# Changing a minibinder against a PP2 domain-containing protein

The target is a PP2 domain-containing protein: QNRLKMDPEEVEARKYLGLQVQLGHCLSYILPQADEKLLWPSYIPLFDQLVYGISLNNGAQKYYLNKQTNSNRVYIPPKSLNIAWGHDPRYWKWELLEEWDKRALLAVLIKVNWFDVRGSVKASLLSSRILYLVAFVVYFNEDAHGWHVPVNLVLKKPNGCKIESKVNIEGKPKGEYFEVDAGELILDNCGCGDSGIIEFAMYEHGSHEKRGLVMKGVILRSKASDGCPHANVK

The starting binder is: GSLYEGLDAPVALKPLGNDKSAWFMEVRTDDIQILVIAPGLTKAQIQAIVDQAKEDPEGLEDFLEELQEEDPEIKYMVIRVN

This is the structural model for those sequences.
């Protein structure tokens, strides 16, 4: 019998991957989109690879299996965002900045009046029945200016429901990444395949000049506390 | 034609990410949703795997092990929902 020949640690890893499928993590949707060779047929190396993170769809997203929350975590790099004036070197420059991954190409705002950054992601990349936060990840460089007016945030859920808010980011420290929350959502059930689109935007269209924001991307992560996964304890 | 034409479905076969030498096969039964199969399988072998998963899903790993003994280049991984 196959189970009698398998190490207990491999049996546990196999069970853990099955639990992710049972919880609606859509591995059957995610694994075929991997940009890199997956470390199969052993279960532990594959599990560890997913926790470390894998690139999807020619670098359009990066996917992580978050062990602490038993949920999918997704990062969308700035190259996958629609940045107004983003192709015009008078207004935005694209720099390879040192990150933990070393080769992150980030969008650096030189100056604009019309600040508008938008993106979307398939809901099938996220876990069902997990409270998610969708946030823009940014920081202020030495040139940061013009952020005294709150920025507008939009999150549009697959069901068409919108969250709109204004966030004051003026007081944020320079040189440190911070999150600008676009909103929260819970997906009702496993929507493996064509389960709809999550849309998000961060914008400010006033006539004043804005400078020195560095766009790292968008993160979609669990808001679950370090308590029970089914309880919203903060 | 394509390996997945003419199969007695429901089976989806896709290249496994950027590794075009490996196939992801998803067989949907009560117990099994994800199955990863190496390339080089004949259409008849793929159909036999699907039939095994439908008729005796508990014996699928033993079946695949036997297939691998006959062809050691076959590699597989089964992820179950129980």
């Amino acid at each position: 019998q196959n189970r009698l020949k398998m190490d207990p640690e491999e049996v546990e890893a196999r069970k853990y991957l099955g639990l992710q499928v049972q919880l609606g993590h859509c591995l059957s949707y995610i694994l075929p989109q991997a940009d890199e060779k997956l470390l199969w047929p052993s279960y532990i190396p594959l599990f560890d690879q997913l926790v470390y993170g894998i690139s999807l769809n020619n670098g359009a997203q990066k996917y992580y299996l978050n062990k602490q929350t038993n949920s999918n975590r997704v990062y969308i790099p700035p190259k996958s965002l629609n940045i107004a004036w983003g192709h015009d070197p008078r207004y935005w420059k694209w720099e390879l900045l040192e990150e933990w991954d070393k080769r992150a190409l980030l969008a650096v705002l030189i100056k604009v009046n019309w600040f508008d950054v938008r993106g979307s992601v398939k809901a099938s990349l996220l876990s069902s029945r997990i409270l998610y936060l969708v946030a823009f990840v940014v920081y202020f460089n030495e040139d940061a200016h013009g952020w005294h007016v709150p920025v507008n945030l939009v999150l549009k859920k697959p069901n068409g429901c919108k969250i709109e808010s204004k966030v004051n980011i003026e007081g944020k420290p320079k040189g440190e990444y911070f999150e600008v929350d676009a909103g929260e959502l819970i997906l009702d059930n496993c929507g493996c395949g064509d389960s709809g689109i999550i849309e998000f935007a961060m914008y400010e269209h006033g006539s004043h000049e804005k400078r020195g924001l560095v766009m790292k991307g968008v993160i979609l992560r669990s808001k679950a506390s370090d308590g029970c996964p089914h309880a919203n304890v903060k | 034609g394509s390996l997945y034409e003419g199969l007695d479905a429901p089976v989806a076969l896709k290249p496994l990410g950027n590794d075009k030498s490996a196939w992801f096969m998803e067989v949907r039964t009560d117990d099994i949703q994800i199955l990863v199969i190496a390339p080089g399988l004949t259409k008849a072998q793929i159909q036999a795997i699907v039939d095994q998963a439908k008729e005796d899903p508990e014996g699928l790993e033993d079946f695949l092990e036997e297939l691998q003994e006959e062809d050691p280049e076959i590699k597989y991984m089964v992820i179950r929902v129980n």

All structures and binding outcomes here are computed predictions, not experimental measurements.

## G17V and V36I

Binder G17, in a loop, makes a backbone hydrogen bond with target P32, while V36 in strand 3 has no lasting target contact. Is complex formation predicted to be favoured or disfavoured by G17V with V36I?

Result: Neither, so the starting design remains the parent, the best design so far. V17 rests against target Q33 in place of the hydrogen bond. I36 reaches target W40, which binder L16 stops touching. These gains and losses may cancel.

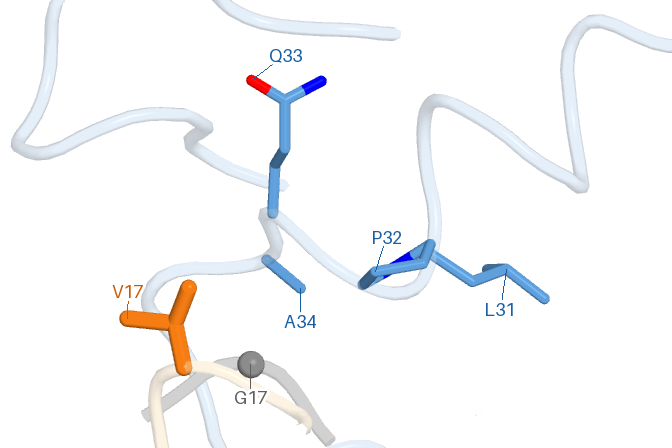
G17V beside target L31, P32, Q33 and A34, with the old side chain gray, the new one orange and target residues blue. Only one of the repeated predictions is pictured each time, with dashes for its possible hydrogen bonds; the description keeps to bonds found in a majority of the models.

## G6N, P10N, F24L and Q33H

Binder F24 in strand 2 lies against target S28 and P32, and binder Q33 in strand 3 against target V21. Loop residues G6 and P10 make no regular contact. Is the candidate with G6N, P10N, F24L and Q33H predicted to bind more strongly or more weakly than the parent?

Result: More strongly, and it becomes the parent. L24 keeps the old contacts and adds target L31, while binder P39 now meets target W40. H33 only grazes V21, and neither asparagine engages the target. Leucine may fit this helical patch better than a flat ring, but no single change can be credited.

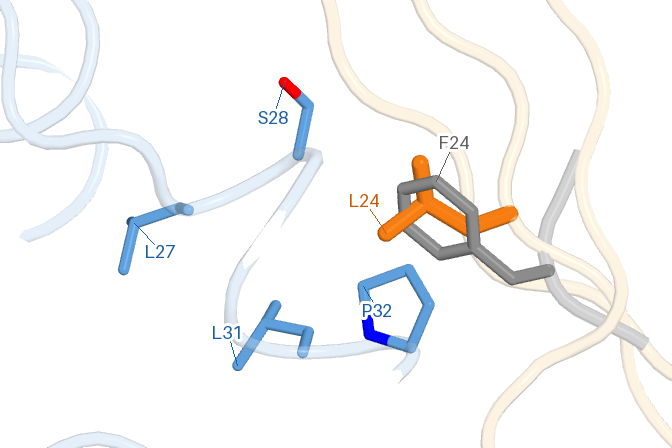
F24L beside target L27, S28, L31 and P32.

## I46L

Binder I46 sits in helix 1, with no persistent target contact. What does I46L do to the modelled strength of the complex?

Result: It strengthens it, and the change is carried forward. The leucine makes no persistent contact either, so the interface contacts do not explain the gain.

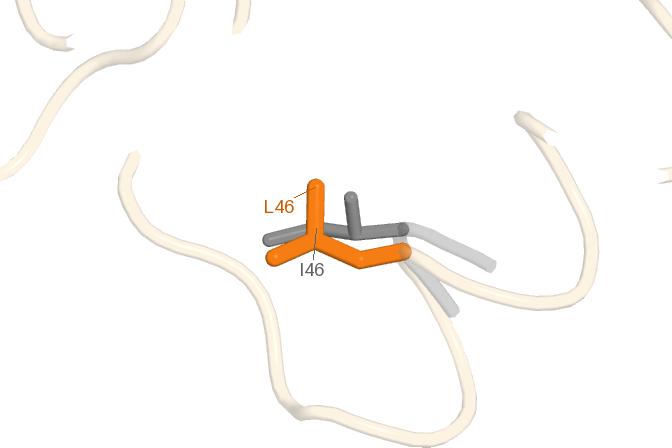
I46L, with no target residue near enough to be drawn.

## G17S

The backbone of binder loop residue G17 hydrogen bonds to that of target P32. How is predicted binding affected by G17S?

Result: Negatively, and the parent keeps glycine. S17 retains that bond and adds others to the backbone of target P32 and A34. However, binder L16 loses target L38, and binder V81 loses target V21. The added polar bonds may not repay the lost hydrophobic packing.

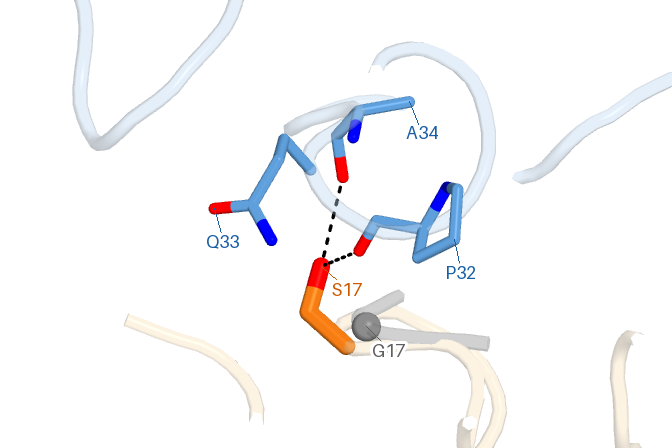
G17S beside target P32, Q33 and A34.

## L16E and N18D

In the same binder loop, L16 nestles against target L31 and L38, and N18 touches target D35 and E36. Are L16E and N18D together expected to favour or disfavour binding?

Result: They strongly disfavour predicted binding and are dropped. The candidate cannot be placed reliably on the target, so its contacts are unknown. Plausibly, a charge among leucines and an acid beside other acids are both costly, though their effects cannot be separated.

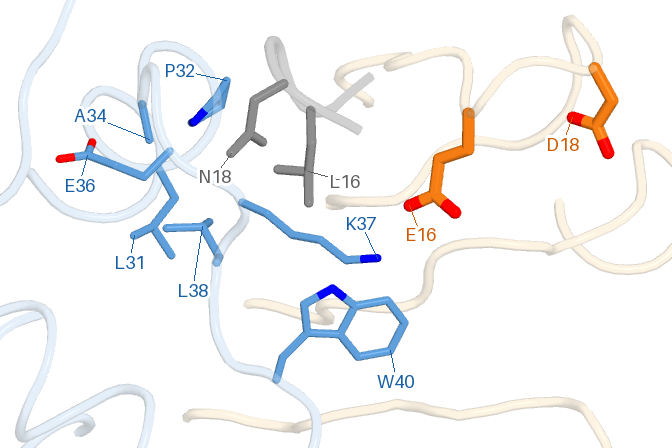
L16E and N18D laid onto the parent's pose, near target L31, P32, E36, L38 and W40.

## E61K

Binder E61 in helix 2 forms salt bridges with target R3 and R14 and also lies against R3. Is complex formation predicted to be favoured or disfavoured by E61K?

Result: Greatly disfavoured, so E61 stays. The salt bridges vanish, and K61 puts a positive charge near R14. Binder E69 gains a hydrogen bond to target N2, but turning attraction into repulsion probably far outweighs it.

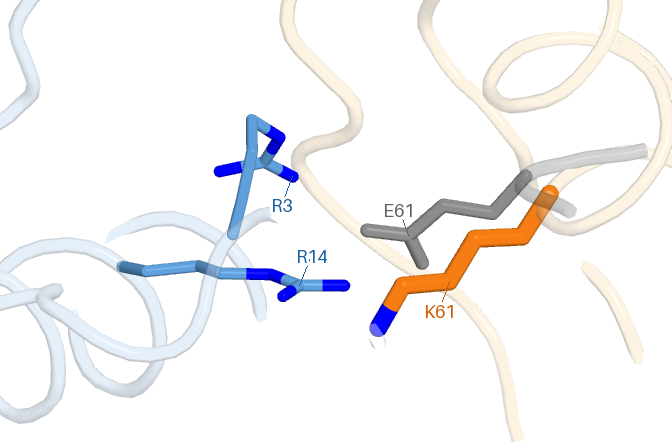
E61K beside target R3 and R14.

## D19E and K75V

Binder loop residue D19 brushes target K37 and W40, and K75 in strand 4 lies against W40. Is the candidate with D19E and K75V a stronger or weaker predicted binder than the parent?

Result: Much weaker, and neither change is kept. No dependable bound arrangement emerges, leaving no contacts to interpret. Valine may be too short to replace lysine's long chain against the tryptophan, but D19E could also contribute.

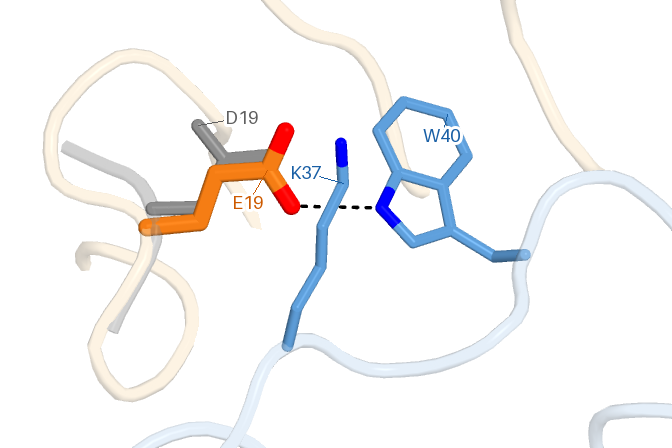
D19E beside target K37 and W40.

## H33Y and M77F

Binder H33 in strand 3 touches target V21, while M77 in strand 4 fits among target W40, P41, S42, Y43 and L46. What do H33Y and M77F do to the computed strength of the complex?

Result: They weaken it greatly, and the parent stands. Y33 keeps V21 and adds a hydrogen bond to target S28, and F77 keeps methionine's neighbours except S42. Elsewhere, binder L35 loses V21 and binder E65 loses its salt bridge to target R3. Either bulkier side chain might shift how the binder sits.

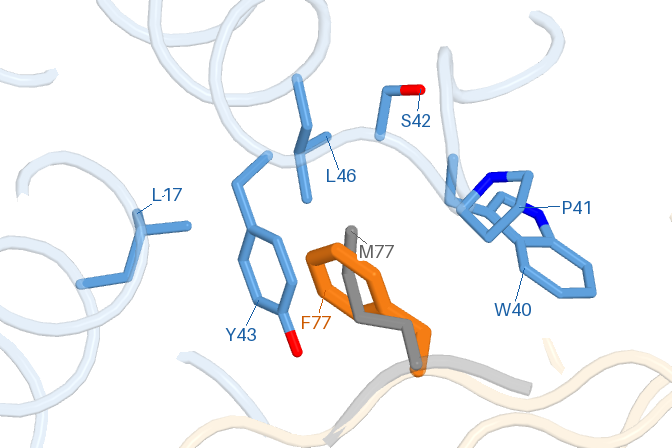
M77F among target L17, W40, P41, S42, Y43 and L46.

## R80H

Binder R80 in strand 4 sits close to target R14, another positive charge. How is predicted binding affected by R80H?

Result: Negatively, so R80 is retained. H80 relieves the like-charge pairing but only skims target G18. Binder V36 gains target W40, while binder H33 and L35 lose target V21, and L35 also loses target L27. That lost packing may cost more than the repulsion does.

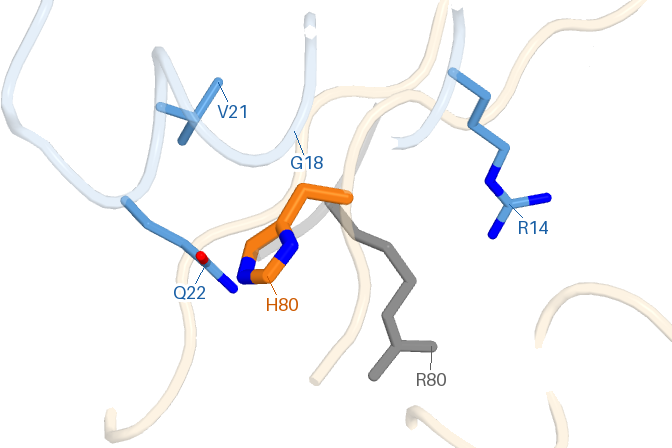
R80H beside target R14, G18, V21 and Q22.

## A22I

Binder A22, in a loop, rests against target W40. Is A22I expected to favour or disfavour binding?

Result: It heavily disfavours predicted binding and is discarded. I22 still touches W40, but packing is lost between binder N18 and target D35, binder L35 and target L27, and binder E61 and target R3. The larger, branched side chain may prop the surfaces apart.

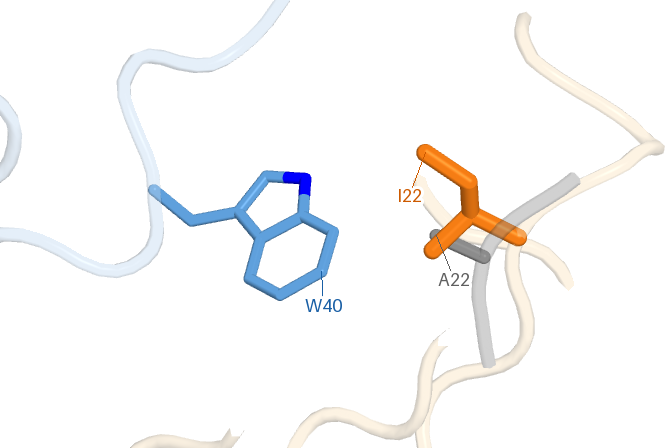
A22I beside target W40.

## D19T

Binder loop residue D19 makes only glancing contact with target K37 and W40. Is complex formation predicted to be favoured or disfavoured by D19T?

Result: Disfavoured, and the parent keeps D19. T19 grazes target D35 instead, and binder N18 trades packing against D35 for a hydrogen bond. Losing a negative charge near K37 may matter. Aspartate's shape could matter too, although the earlier charge-preserving D19E cannot be judged apart from K75V.

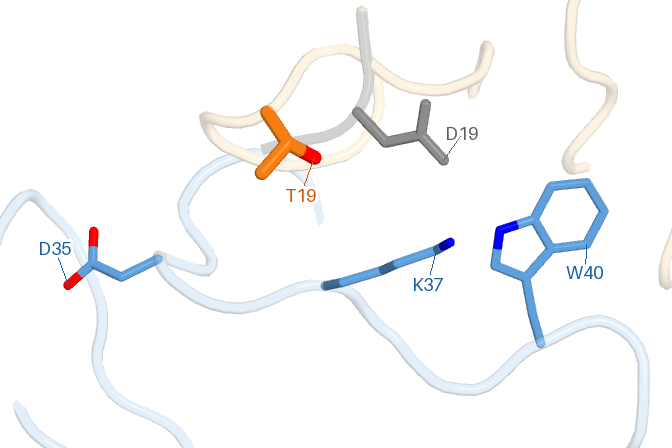
D19T beside target D35, K37 and W40.

## L16F and E65F

Binder loop residue L16 contacts target L31 and L38, and E65 in helix 2 forms a salt bridge with target R3. Is the candidate with L16F and E65F predicted to bind more strongly or more weakly than the parent?

Result: More weakly, so both changes are left behind. F16 keeps the leucine contacts and adds target W40. F65 finds no stable partner, and binder E61 also loses its hold on R3. The lost charge pairing is a likely cause, though F16 may share responsibility.

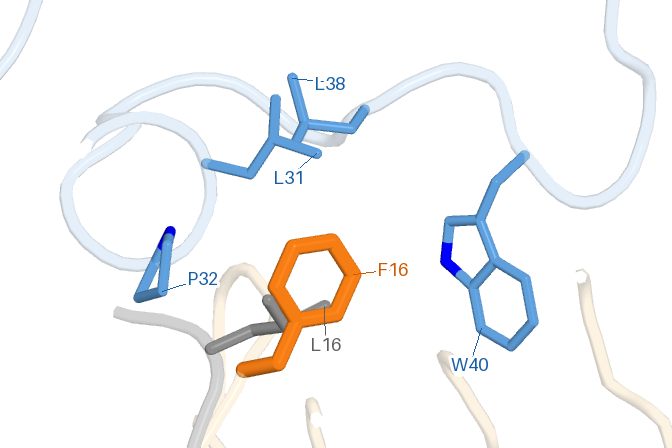
L16F beside target L31, P32, L38 and W40.

## P39A

Binder P39 in strand 3 sits against target W40. What does P39A do to the modelled strength of the complex?

Result: It strengthens it, giving a new parent. A39 still touches W40. Binder V81 moves from target V21 to G18, and binder M77 loses target S42. These contacts do not clearly explain the gain. Alanine may suit the strand better, since proline restricts the backbone and lacks an amide hydrogen.

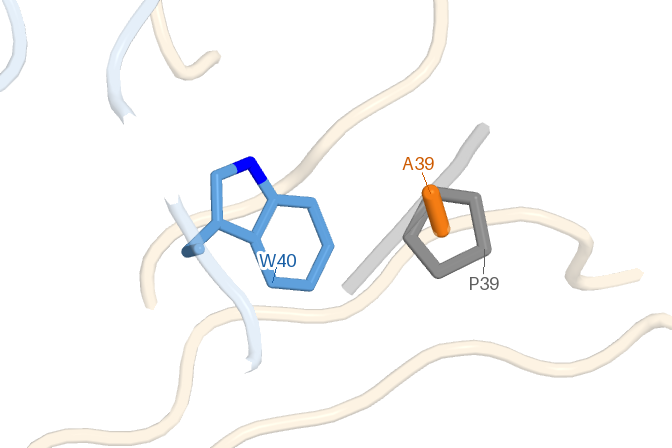
P39A beside target W40.

## L16F and I79E

Binder L16 lies in its loop against target L31 and L38, and I79 in strand 4 meets target L17. How is predicted binding affected by L16F with I79E?

Result: Very negatively, and the parent is unchanged. F16 again adds target W40. E79 leaves L17, forms a salt bridge with target R14 and touches target L23. Binder L24 loses target L31 and P32, and binder L35 loses target V21. The salt bridge seems a poor exchange for this hydrophobic packing, but neither change is tested alone.

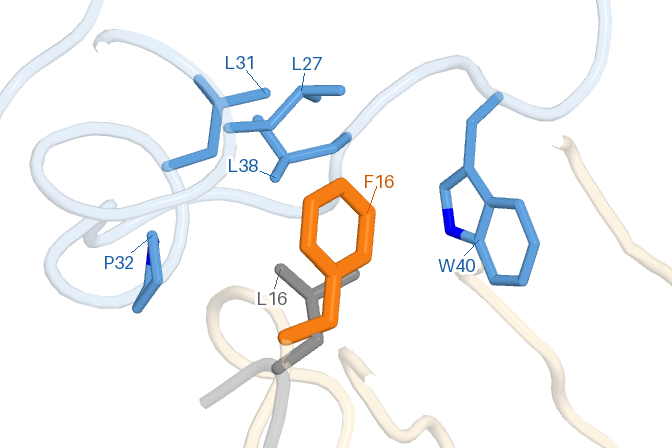
L16F beside target L27, L31, P32, L38 and W40.

## L16G and Q68M

Binder loop residue L16 covers target L31 and L38, while Q68 in helix 2 just reaches target Q1. Are L16G and Q68M together expected to favour or disfavour binding?

Result: They sharply disfavour predicted binding and are not kept. G16 merely brushes target P32, M68 has no regular contact, and binder V81 shifts from target G18 back to V21. Removing the side chain that covers the target's leucines is the likelier cause, although Q68M cannot be excluded.

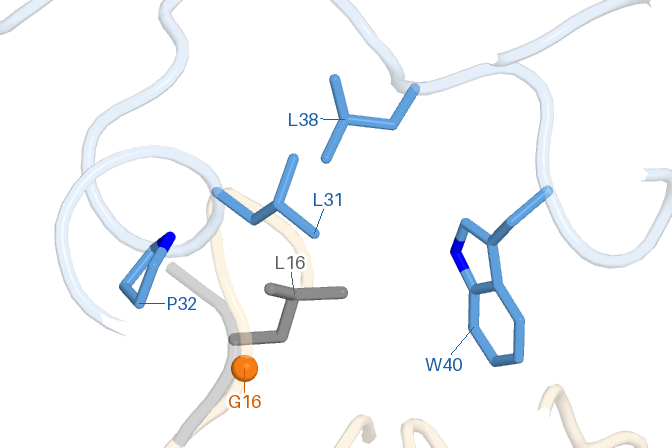
L16G beside target L31, P32, L38 and W40.

## N18P

In this parent, binder loop residue N18 hydrogen bonds to the backbone of target A34 and D35. Is complex formation predicted to be favoured or disfavoured by N18P?

Result: Neither; the candidate is about level with the parent, which stays. P18 rests against target A34, D35 and E36 without those bonds. The new packing, or a stiffer loop, may make up for their loss.

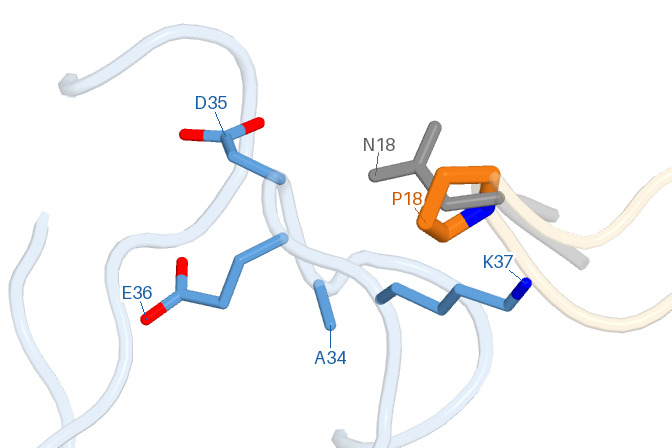
N18P beside target A34, D35, E36 and K37.

## A12Q and V81T

Binder A12 in strand 1 has no lasting target contact, and loop residue V81 touches target G18 and Q22. Is the candidate with A12Q and V81T a stronger or weaker predicted binder than the parent?

Result: Stronger, and both changes are kept. Q12 does not engage the target, while T81 lies against target V21 and Q22. Threonine is shaped like valine but carries a hydroxyl, which may suit this partly polar spot. An indirect contribution from A12Q remains possible.

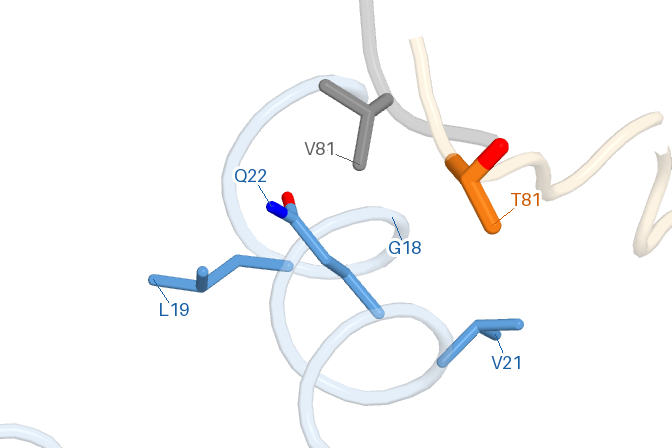
V81T beside target G18, L19, V21 and Q22.

## The resulting design

The best design overall is: GSLYENLDANVQLKPLGNDKSAWLMEVRTDDIHILVIAAGLTKAQLQAIVDQAKEDPEGLEDFLEELQEEDPEIKYMVIRTN

It carries G6N, P10N, A12Q, F24L, Q33H, P39A, I46L and V81T. It is predicted to bind far better than the starting design, with a confidently modelled interface.

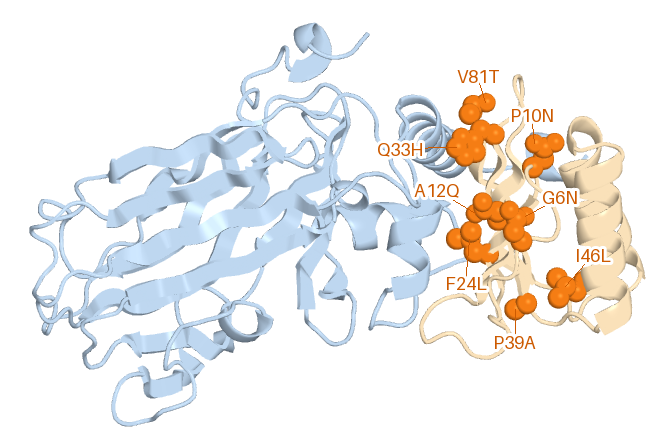
The whole final complex, with the target pale blue, the binder pale orange and side chains that differ from the start as orange spheres.

## What does this target want from a binder?

The predictions favour closely fitted hydrophobic packing. Binder L16 and L24 cover the target patch around L31, P32 and L38. Binder H33, L35 and T81 gather at target V21, and binder I79 meets target L17. Around target W40, the favoured binder has alanine at 22 and 39, along with I37, the long chain of K75 and a flexible M77 that also reaches target Y43 and L46.

They also favour acidic side chains on binder helix 2, especially E61, facing target R3 and R14. In the binder loop, glycine at 17 supplies a backbone bond to target P32, aspartate is preferred to threonine at 19, and position 18 accepts asparagine or proline.

The predictions argue against a positive charge at binder position 61, a bulky residue at 22, serine at 17 and histidine at 80. Less certainly, because the changes come in pairs, they discourage replacing binder L16, E65, K75 or I79, or enlarging positions 33 and 77. In these models, a new hydrogen bond or salt bridge tends not to pay when existing hydrophobic packing is lost along the way.